# Side-chain replacements in a nanobody against Cpn10

The target is the chaperonin Cpn10 from Callevirus.

Target sequence: MKILGDRIMIKPYKENTVDEGSGMTFRPDDDNIPSAVVVMVSEELKSKGEFVNIPEVGDKVFYVRPREKGKCQYEDKDHYIIPIANIVAIL

Starting nanobody, numbered sequentially: QVQLVESGGGLVQAGGSLRLSCAASGISVSSSQMAWYRQDPGKQRALVARIAVSGRTTYDDSVKGRFTISRDNAKNTVHLQMNSLKPEDTAVYYCNALSVPYAEDYWGQGTQVTVSS

Predicted complex (target, then binder):
């Protein structure tokens, strides 16, 4: 699979629970901007040189939910292909 | 069941070196993003070094040139070579594994690093 245009595939983190039995993860509040892991980045983003801070695969990010999400299956799990403009912070 | 076990911490004089090791089971370090985090008392864990599945590394500015992250796929281990240690490097260091397609983090129990002046 290749991502085209100014887009990134993300995997949103599960909603945070109060269960402390599993190792620590980064936990933004539920009332805050949602977080995700960057799973795939468009090759066009890397080659164009138009953006200074392109997230990399494995980066943890905050994003703003786009009006239309590009929901897809990747590795048998729901993923989302969103515009890079919806990424607002690299954590 | 995923398990990460850190070792190699201890007490060292400023200017010295330590090599931290993270032995993984239940997960392959070759197909995971691996990282070392540190935690100071009363603070959140902070990224020290990261190695992506591709092998690309990222370091916190305070450790660039002094610390090196690497992995040994044959032994399923990740290492942090810590050189030119400073008292400010004193912290508990945690191994982290991230299963990128699933956004699942795994953590070790931590190893103490203490740097005396």
């Amino acid at each position: 699979m290749k991502i085209l245009g100014d887009r990134i595939m993300i995997k949103p983190y599960k909603e945070n629970t109060v269960d402390e039995g599993s190792g620590m993860t980064f936990r933004p509040d539920d009332d805050n901007i949602p977080s995700a892991v960057v799973v795939m980045v468009s090759e066009e983003l890397k080659s164009k040189g138009e953006f200074v801070n392109i997230p990399e695969v494995g980066d943890k990010v905050f994003y703003v939910r786009p009006r239309e999400k590009g929901k897809c299956q990747y590795e048998d799990k729901d993923h989302y292909i969103i515009p890079i403009a919806n990424i607002v912070a690299i954590l | 069941q995923v398990q990460l076990v850190e070792s190699g911490g201890g007490l060292v004089q400023a200017g010295g070196s330590l090599r931290l090791s993270c032995a993984a089971s239940g997960i392959s370090v070759s197909s995971s993003q691996m990282a070392w985090y540190r935690q100071d008392p009363g603070k959140q864990r902070a990224l020290v070094a990261r190695i992506a599945v591709s092998g690309r590394t990222t370091y916190d500015d305070s450790v660039k040139g002094r610390f090196t992250i690497s992995r040994d796929n044959a032994k399923n281990t990740v290492h942090l070579q810590m050189n030119s240690l400073k008292p400010e490097d004193t912290a508990v260091y945690y191994c982290n594994a991230l299963s990128v397609p699933y956004a699942e983090d795994y953590w070790g129990q931590g190893t103490q690093v203490t740097v005396s002046s």

No measurements enter this account, as both the structures and the effects on binding are predictions.

## 1. p.Arg56Ile

Replacing Arg56 in the nanobody's CDR2 with isoleucine gives a predicted loss against the starting sequence, which remains the working design. The arginine lies against target Glu56 and forms a salt bridge with it. Isoleucine cannot pair with a carboxylate, which may explain why the model finds no reliable placement for this variant.

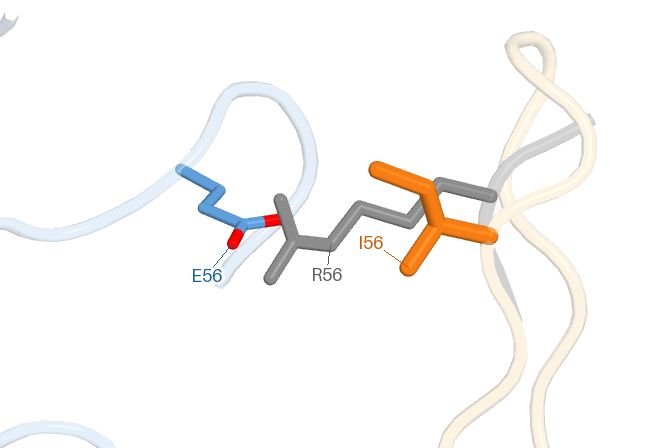
Position 56 with p.Arg56Ile near target Glu56; in the close-ups, the old side chain is gray, the new one orange and target residues blue. Each close-up shows one of several predicted models, with close polar atoms joined by dashes; the description keeps to bonds found in a majority of the models.

## 2. p.Gln33Leu

With leucine at CDR1 position 33, predicted binding is essentially unchanged, and the replacement is not kept. Gln33 rests on target Gly58 and hydrogen-bonds to its backbone, whereas leucine leans on target Lys60 in a shifted pose.

Nanobody Val53 and Ser54 gain contacts with the target, while Leu98 and Val100 give some up. Nanobody Arg50 loses its salt bridge to target Asp59 and sits near the like-charged Lys60. These changes seem to cancel.

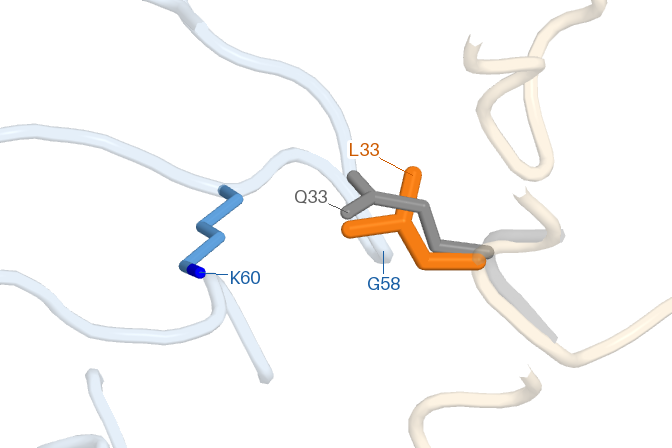
p.Gln33Leu with target Gly58 and Lys60, the old binder laid onto the new pose.

## 3. p.Arg50Tyr

A large predicted loss follows when CDR2 Arg50 becomes tyrosine. The arginine forms a salt bridge with target Asp59, and the variant has no trustworthy pose. Removing the charge, adding a rigid ring, or both could be responsible.

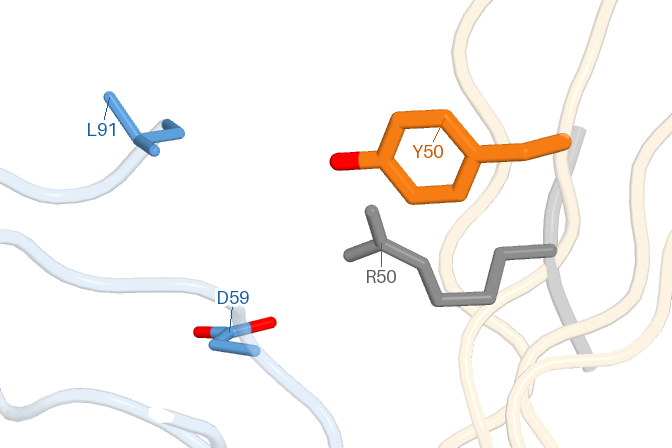
p.Arg50Tyr with target Asp59 and Leu91.

## 4. p.Pro101Ser

Serine in place of CDR3 Pro101 brings a predicted gain and becomes part of the working design. Proline sits against target Glu75, with a backbone hydrogen bond to target His79. Serine instead makes a backbone hydrogen bond to target Lys77, and the pose moves.

Nanobody Val53 now meets target Val57, Ser54 hydrogen-bonds to target Glu56, and Leu98 reaches target Tyr13. The nanobody gives up Gln33's hold on Gly58 and the Arg50 bridge to Asp59. Removing proline's backbone constraint plausibly lets the loop settle into a better overall fit.

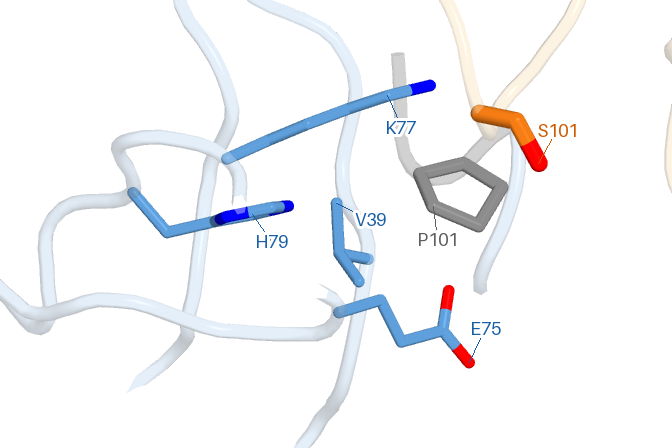
p.Pro101Ser with target Val39, Glu75, Lys77 and His79.

## 5. p.Val100Ile

Isoleucine at CDR3 position 100 is predicted to be neutral, so valine stays. Valine contacts target Val39, and the longer isoleucine also reaches target Val57 and Gly58. The site evidently has room for another methyl group, but the wider contact brings no clear benefit.

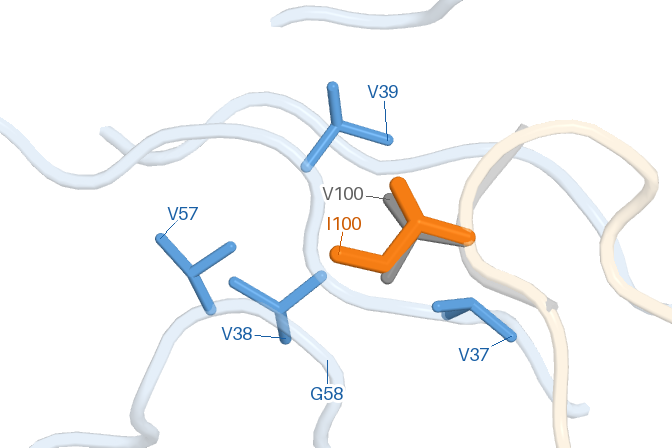
p.Val100Ile with target Val37, Val38, Val39, Val57 and Gly58.

## 6. p.Ala103Gly

Trimming CDR3 Ala103 to glycine causes a large predicted loss. Alanine's methyl group nestles against target Lys11 and Val37, while its backbone hydrogen-bonds to that of target Lys14. Glycine keeps the hydrogen bond but loses the packing. The methyl group probably fills a small but important space, and glycine may also loosen the loop.

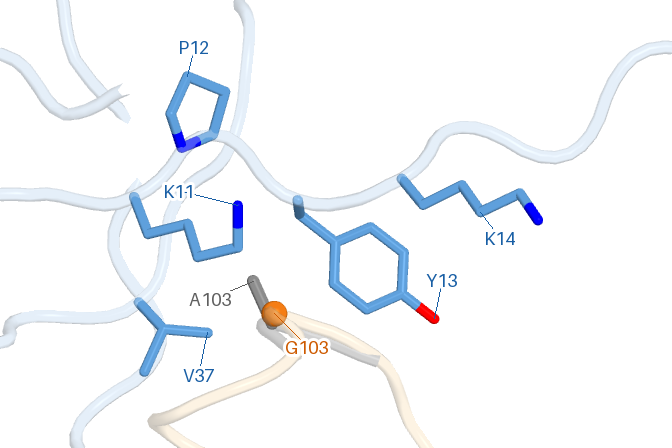
p.Ala103Gly with target Lys11, Pro12, Tyr13, Lys14 and Val37.

## 7. p.Asp105Gln

Changing CDR3 Asp105 to glutamine also produces a large predicted loss. Both side chains touch target Tyr13 and hydrogen-bond to it, so the contacts do not explain the result. Charge may matter, since Asp105 pairs with target Lys60 in the starting pose, although the working design lacks that bridge.

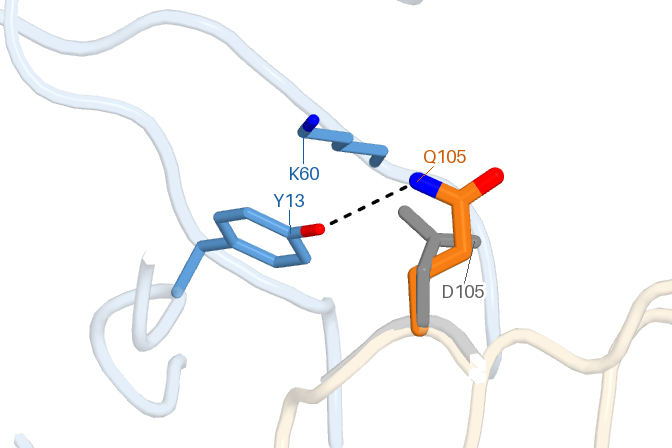
p.Asp105Gln with target Tyr13 and Lys60.

## 8. p.Leu98Ile

Swapping CDR3 Leu98 for its isomer isoleucine yields a predicted loss. Leucine spans target Tyr13, Val37 and Lys60, while isoleucine retains only Val37. Further along the loop, Ala103 loses its backbone hydrogen bond to target Lys14, and Glu104 loses contact with the same residue. Branching closer to the backbone appears to spoil the fit despite similar hydrophobicity.

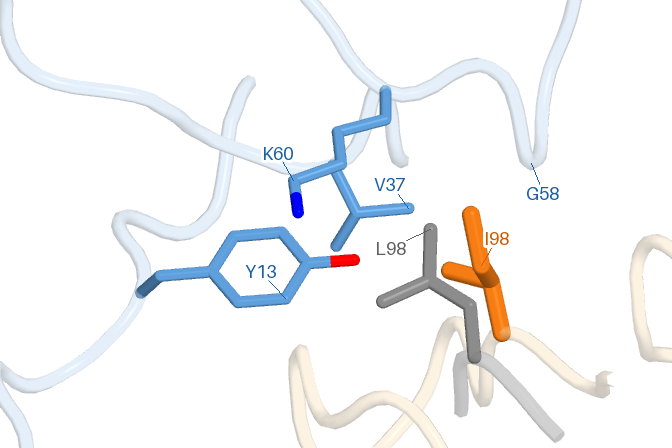
p.Leu98Ile with target Tyr13, Val37, Gly58 and Lys60.

## 9. p.Glu104Thr

Threonine at CDR3 position 104 makes no appreciable predicted difference and is set aside. Glutamate lies along target Lys14, whereas threonine hydrogen-bonds to that residue's backbone. One interaction seems to substitute for the other, suggesting that a negative charge is optional here.

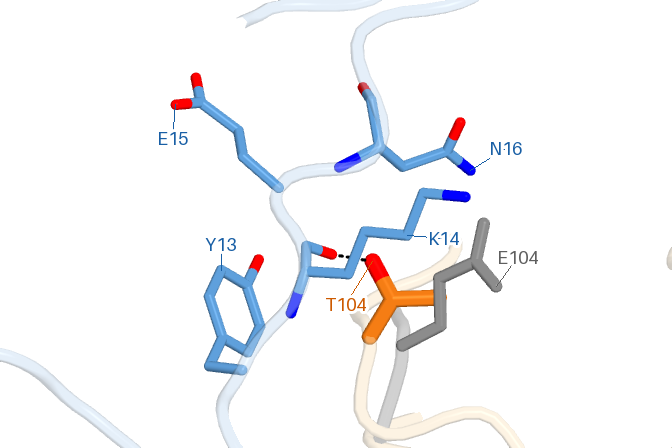
p.Glu104Thr with target Tyr13, Lys14, Glu15 and Asn16.

## 10. p.Gln33Glu

The outcome for glutamate at CDR1 position 33 is a predicted loss. In the working design, Gln33 only grazes target Gly58 and Asp59. Glutamate puts a negative charge beside Asp59, and repulsion is a likely cause, given that neutral leucine is tolerated in the starting sequence. Nanobody Tyr102 also gains contact with target Lys77, while Ser101 loses its hydrogen bond there.

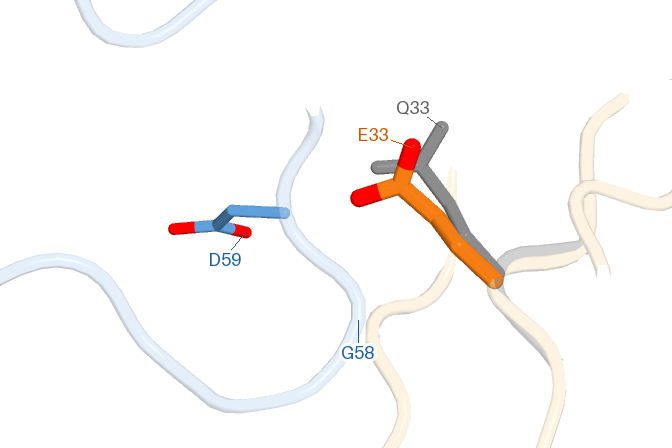
p.Gln33Glu with target Gly58 and Asp59.

## 11. p.Tyr102Asp

Putting aspartate in place of CDR3 Tyr102 leaves the prediction about level, and tyrosine is retained. The ring only brushes target Lys11, Lys14 and Lys77, whereas aspartate forms a salt bridge with Lys77. That bridge may offer little because both charges must give up some favorable contact with water.

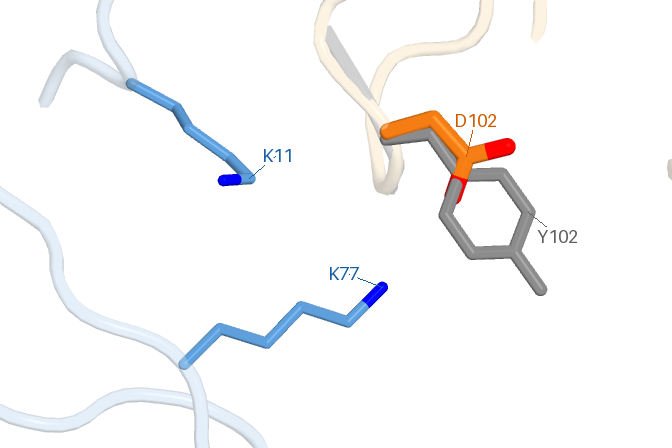
p.Tyr102Asp with target Lys11 and Lys77.

## 12. p.Asp105Ile

Isoleucine at CDR3 position 105 leads to a large predicted loss. Its hydrocarbon side chain cannot reproduce aspartate's hydrogen bond to target Tyr13, and no dependable pose emerges. Since glutamine keeps that bond and still fares badly, the position seems to need aspartate's charge, its compact shape, or both.

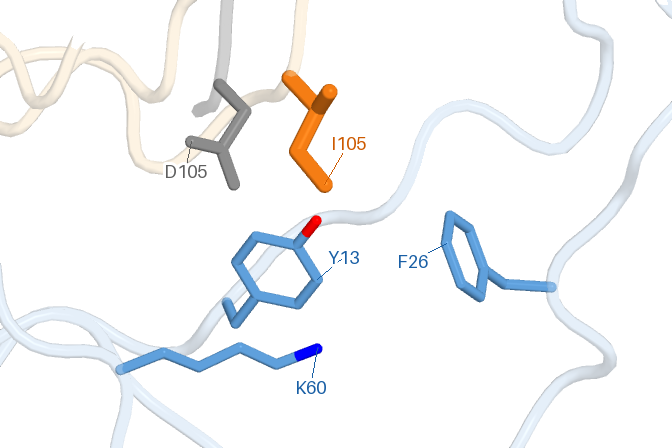
p.Asp105Ile with target Tyr13, Phe26 and Lys60.

## 13. p.Ala103Leu

Enlarging CDR3 Ala103 to leucine results in a large predicted loss. The model cannot place this variant with confidence, so its contacts are unknown. Leucine is probably too bulky for the space by target Lys11 and Val37. Taken with the glycine result, this suggests a narrow size preference.

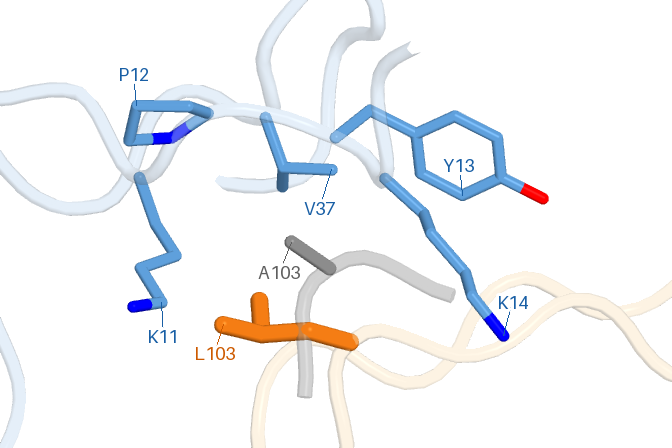
p.Ala103Leu with target Lys11, Pro12, Tyr13, Lys14 and Val37.

## 14. p.Tyr102Trp

Tryptophan at CDR3 position 102 gives neither a predicted gain nor a loss, and it is not adopted. The larger ring rests on target Lys77, which tyrosine scarcely reaches, but nanobody Ser101 loses its backbone hydrogen bond to that lysine. With both aspartate and tryptophan tolerated, this position looks permissive.

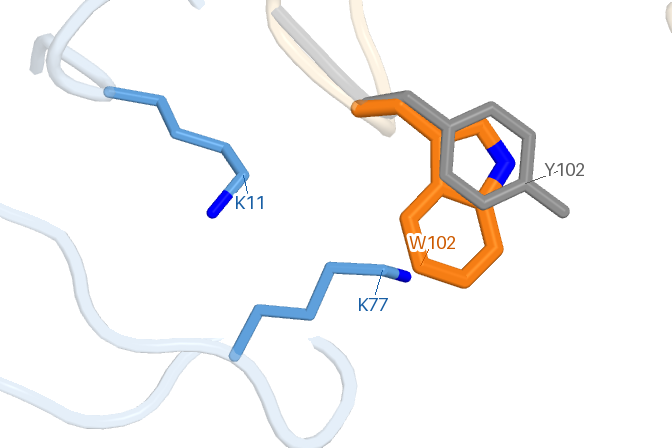
p.Tyr102Trp with target Lys11 and Lys77.

## 15. p.Arg56Ser

Shortening CDR2 Arg56 to serine has little predicted effect, and arginine stays. In the working design it forms salt bridges with target Glu56 and Asp59, while serine makes no lasting contact. The bridges therefore appear dispensable in this pose. The loss with isoleucine could reflect its hydrophobic, branched side chain, or the different pose before p.Pro101Ser.

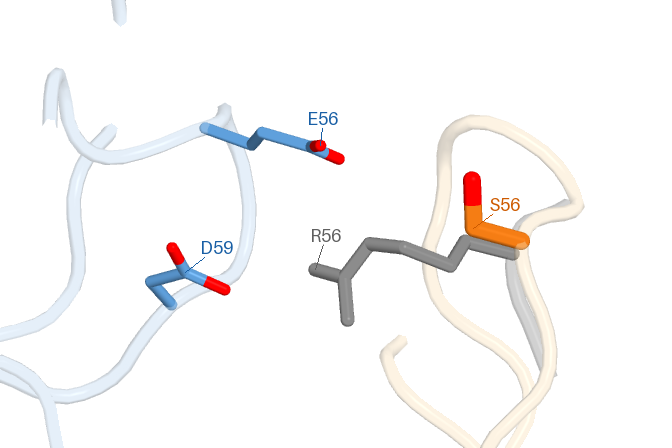
p.Arg56Ser with target Glu56 and Asp59.

## 16. p.Val100Asn

Asparagine at CDR3 position 100 incurs a large predicted loss. It touches target Val39 just as valine does, so the contact alone does not account for the difference. A polar amide pressed against a hydrophobic surface probably sheds water without gaining hydrogen bonds, which would also fit the tolerance for isoleucine.

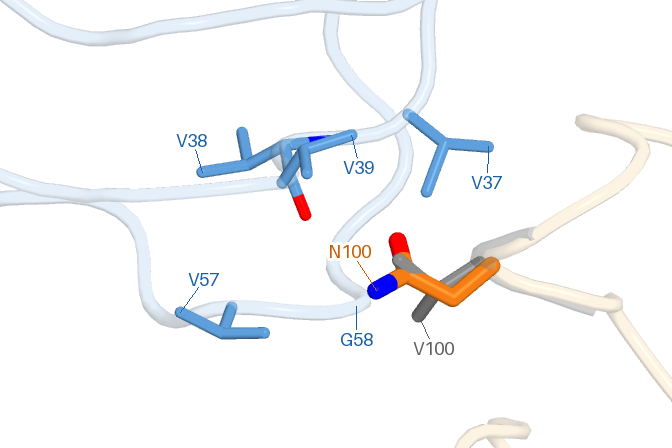
p.Val100Asn with target Val37, Val38, Val39, Val57 and Gly58.

## 17. p.Ala52Lys

Lysine in place of CDR2 Ala52 delivers a predicted gain and joins the working design. Alanine hardly reaches target Glu56, while the long, positive lysine forms a salt bridge with target Asp59. Nanobody Gln33 gains a hydrogen bond to Asp59 as well. The benefit plausibly comes from these complementary partners gathering around the carboxylate.

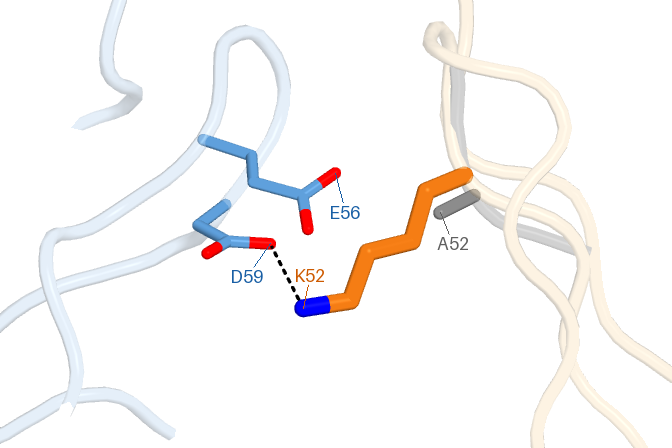
p.Ala52Lys with target Glu56 and Asp59.

## The final design and what the target favors

The best design carries p.Pro101Ser and p.Ala52Lys. It shows a large predicted gain over the start, with moderate confidence in the modelled interface.

Final sequence: QVQLVESGGGLVQAGGSLRLSCAASGISVSSSQMAWYRQDPGKQRALVARIKVSGRTTYDDSVKGRFTISRDNAKNTVHLQMNSLKPEDTAVYYCNALSVSYAEDYWGQGTQVTVSS

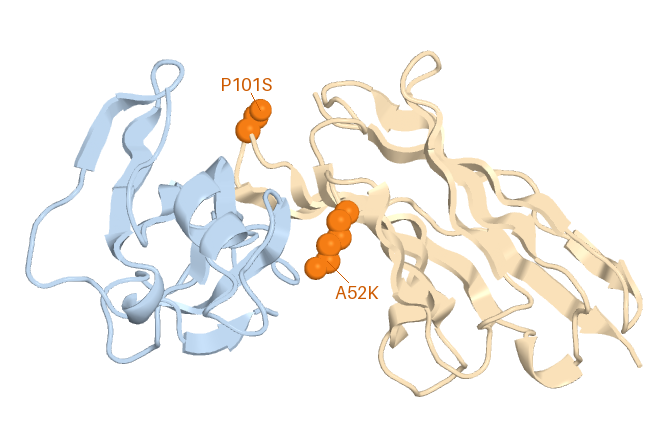
The whole final complex, with the target pale blue, the binder pale orange and side chains that differ from the start as orange spheres.

The predictions favor a closely fitted CDR3 against target Tyr13, Val37 and Val39. On the nanobody, that means leucine at 98, valine or isoleucine at 100, alanine at 103 and aspartate at 105. Serine is preferred to proline at 101, while positions 102 and 104 accept the alternatives tried.

Around target Glu56 and Asp59, the predictions favor positive and neutral polar partners, especially lysine at nanobody position 52, supported by glutamine at 33. Nanobody Arg56 can give way to serine after p.Pro101Ser. Arg50 is best retained, although its only replacement is tested in the starting pose.

The changes to avoid, according to the predictions, are a negative charge at 33, tyrosine at 50, isoleucine at 56 or 98, a polar amide at 100, a smaller or much larger residue at 103, and glutamine or isoleucine at 105.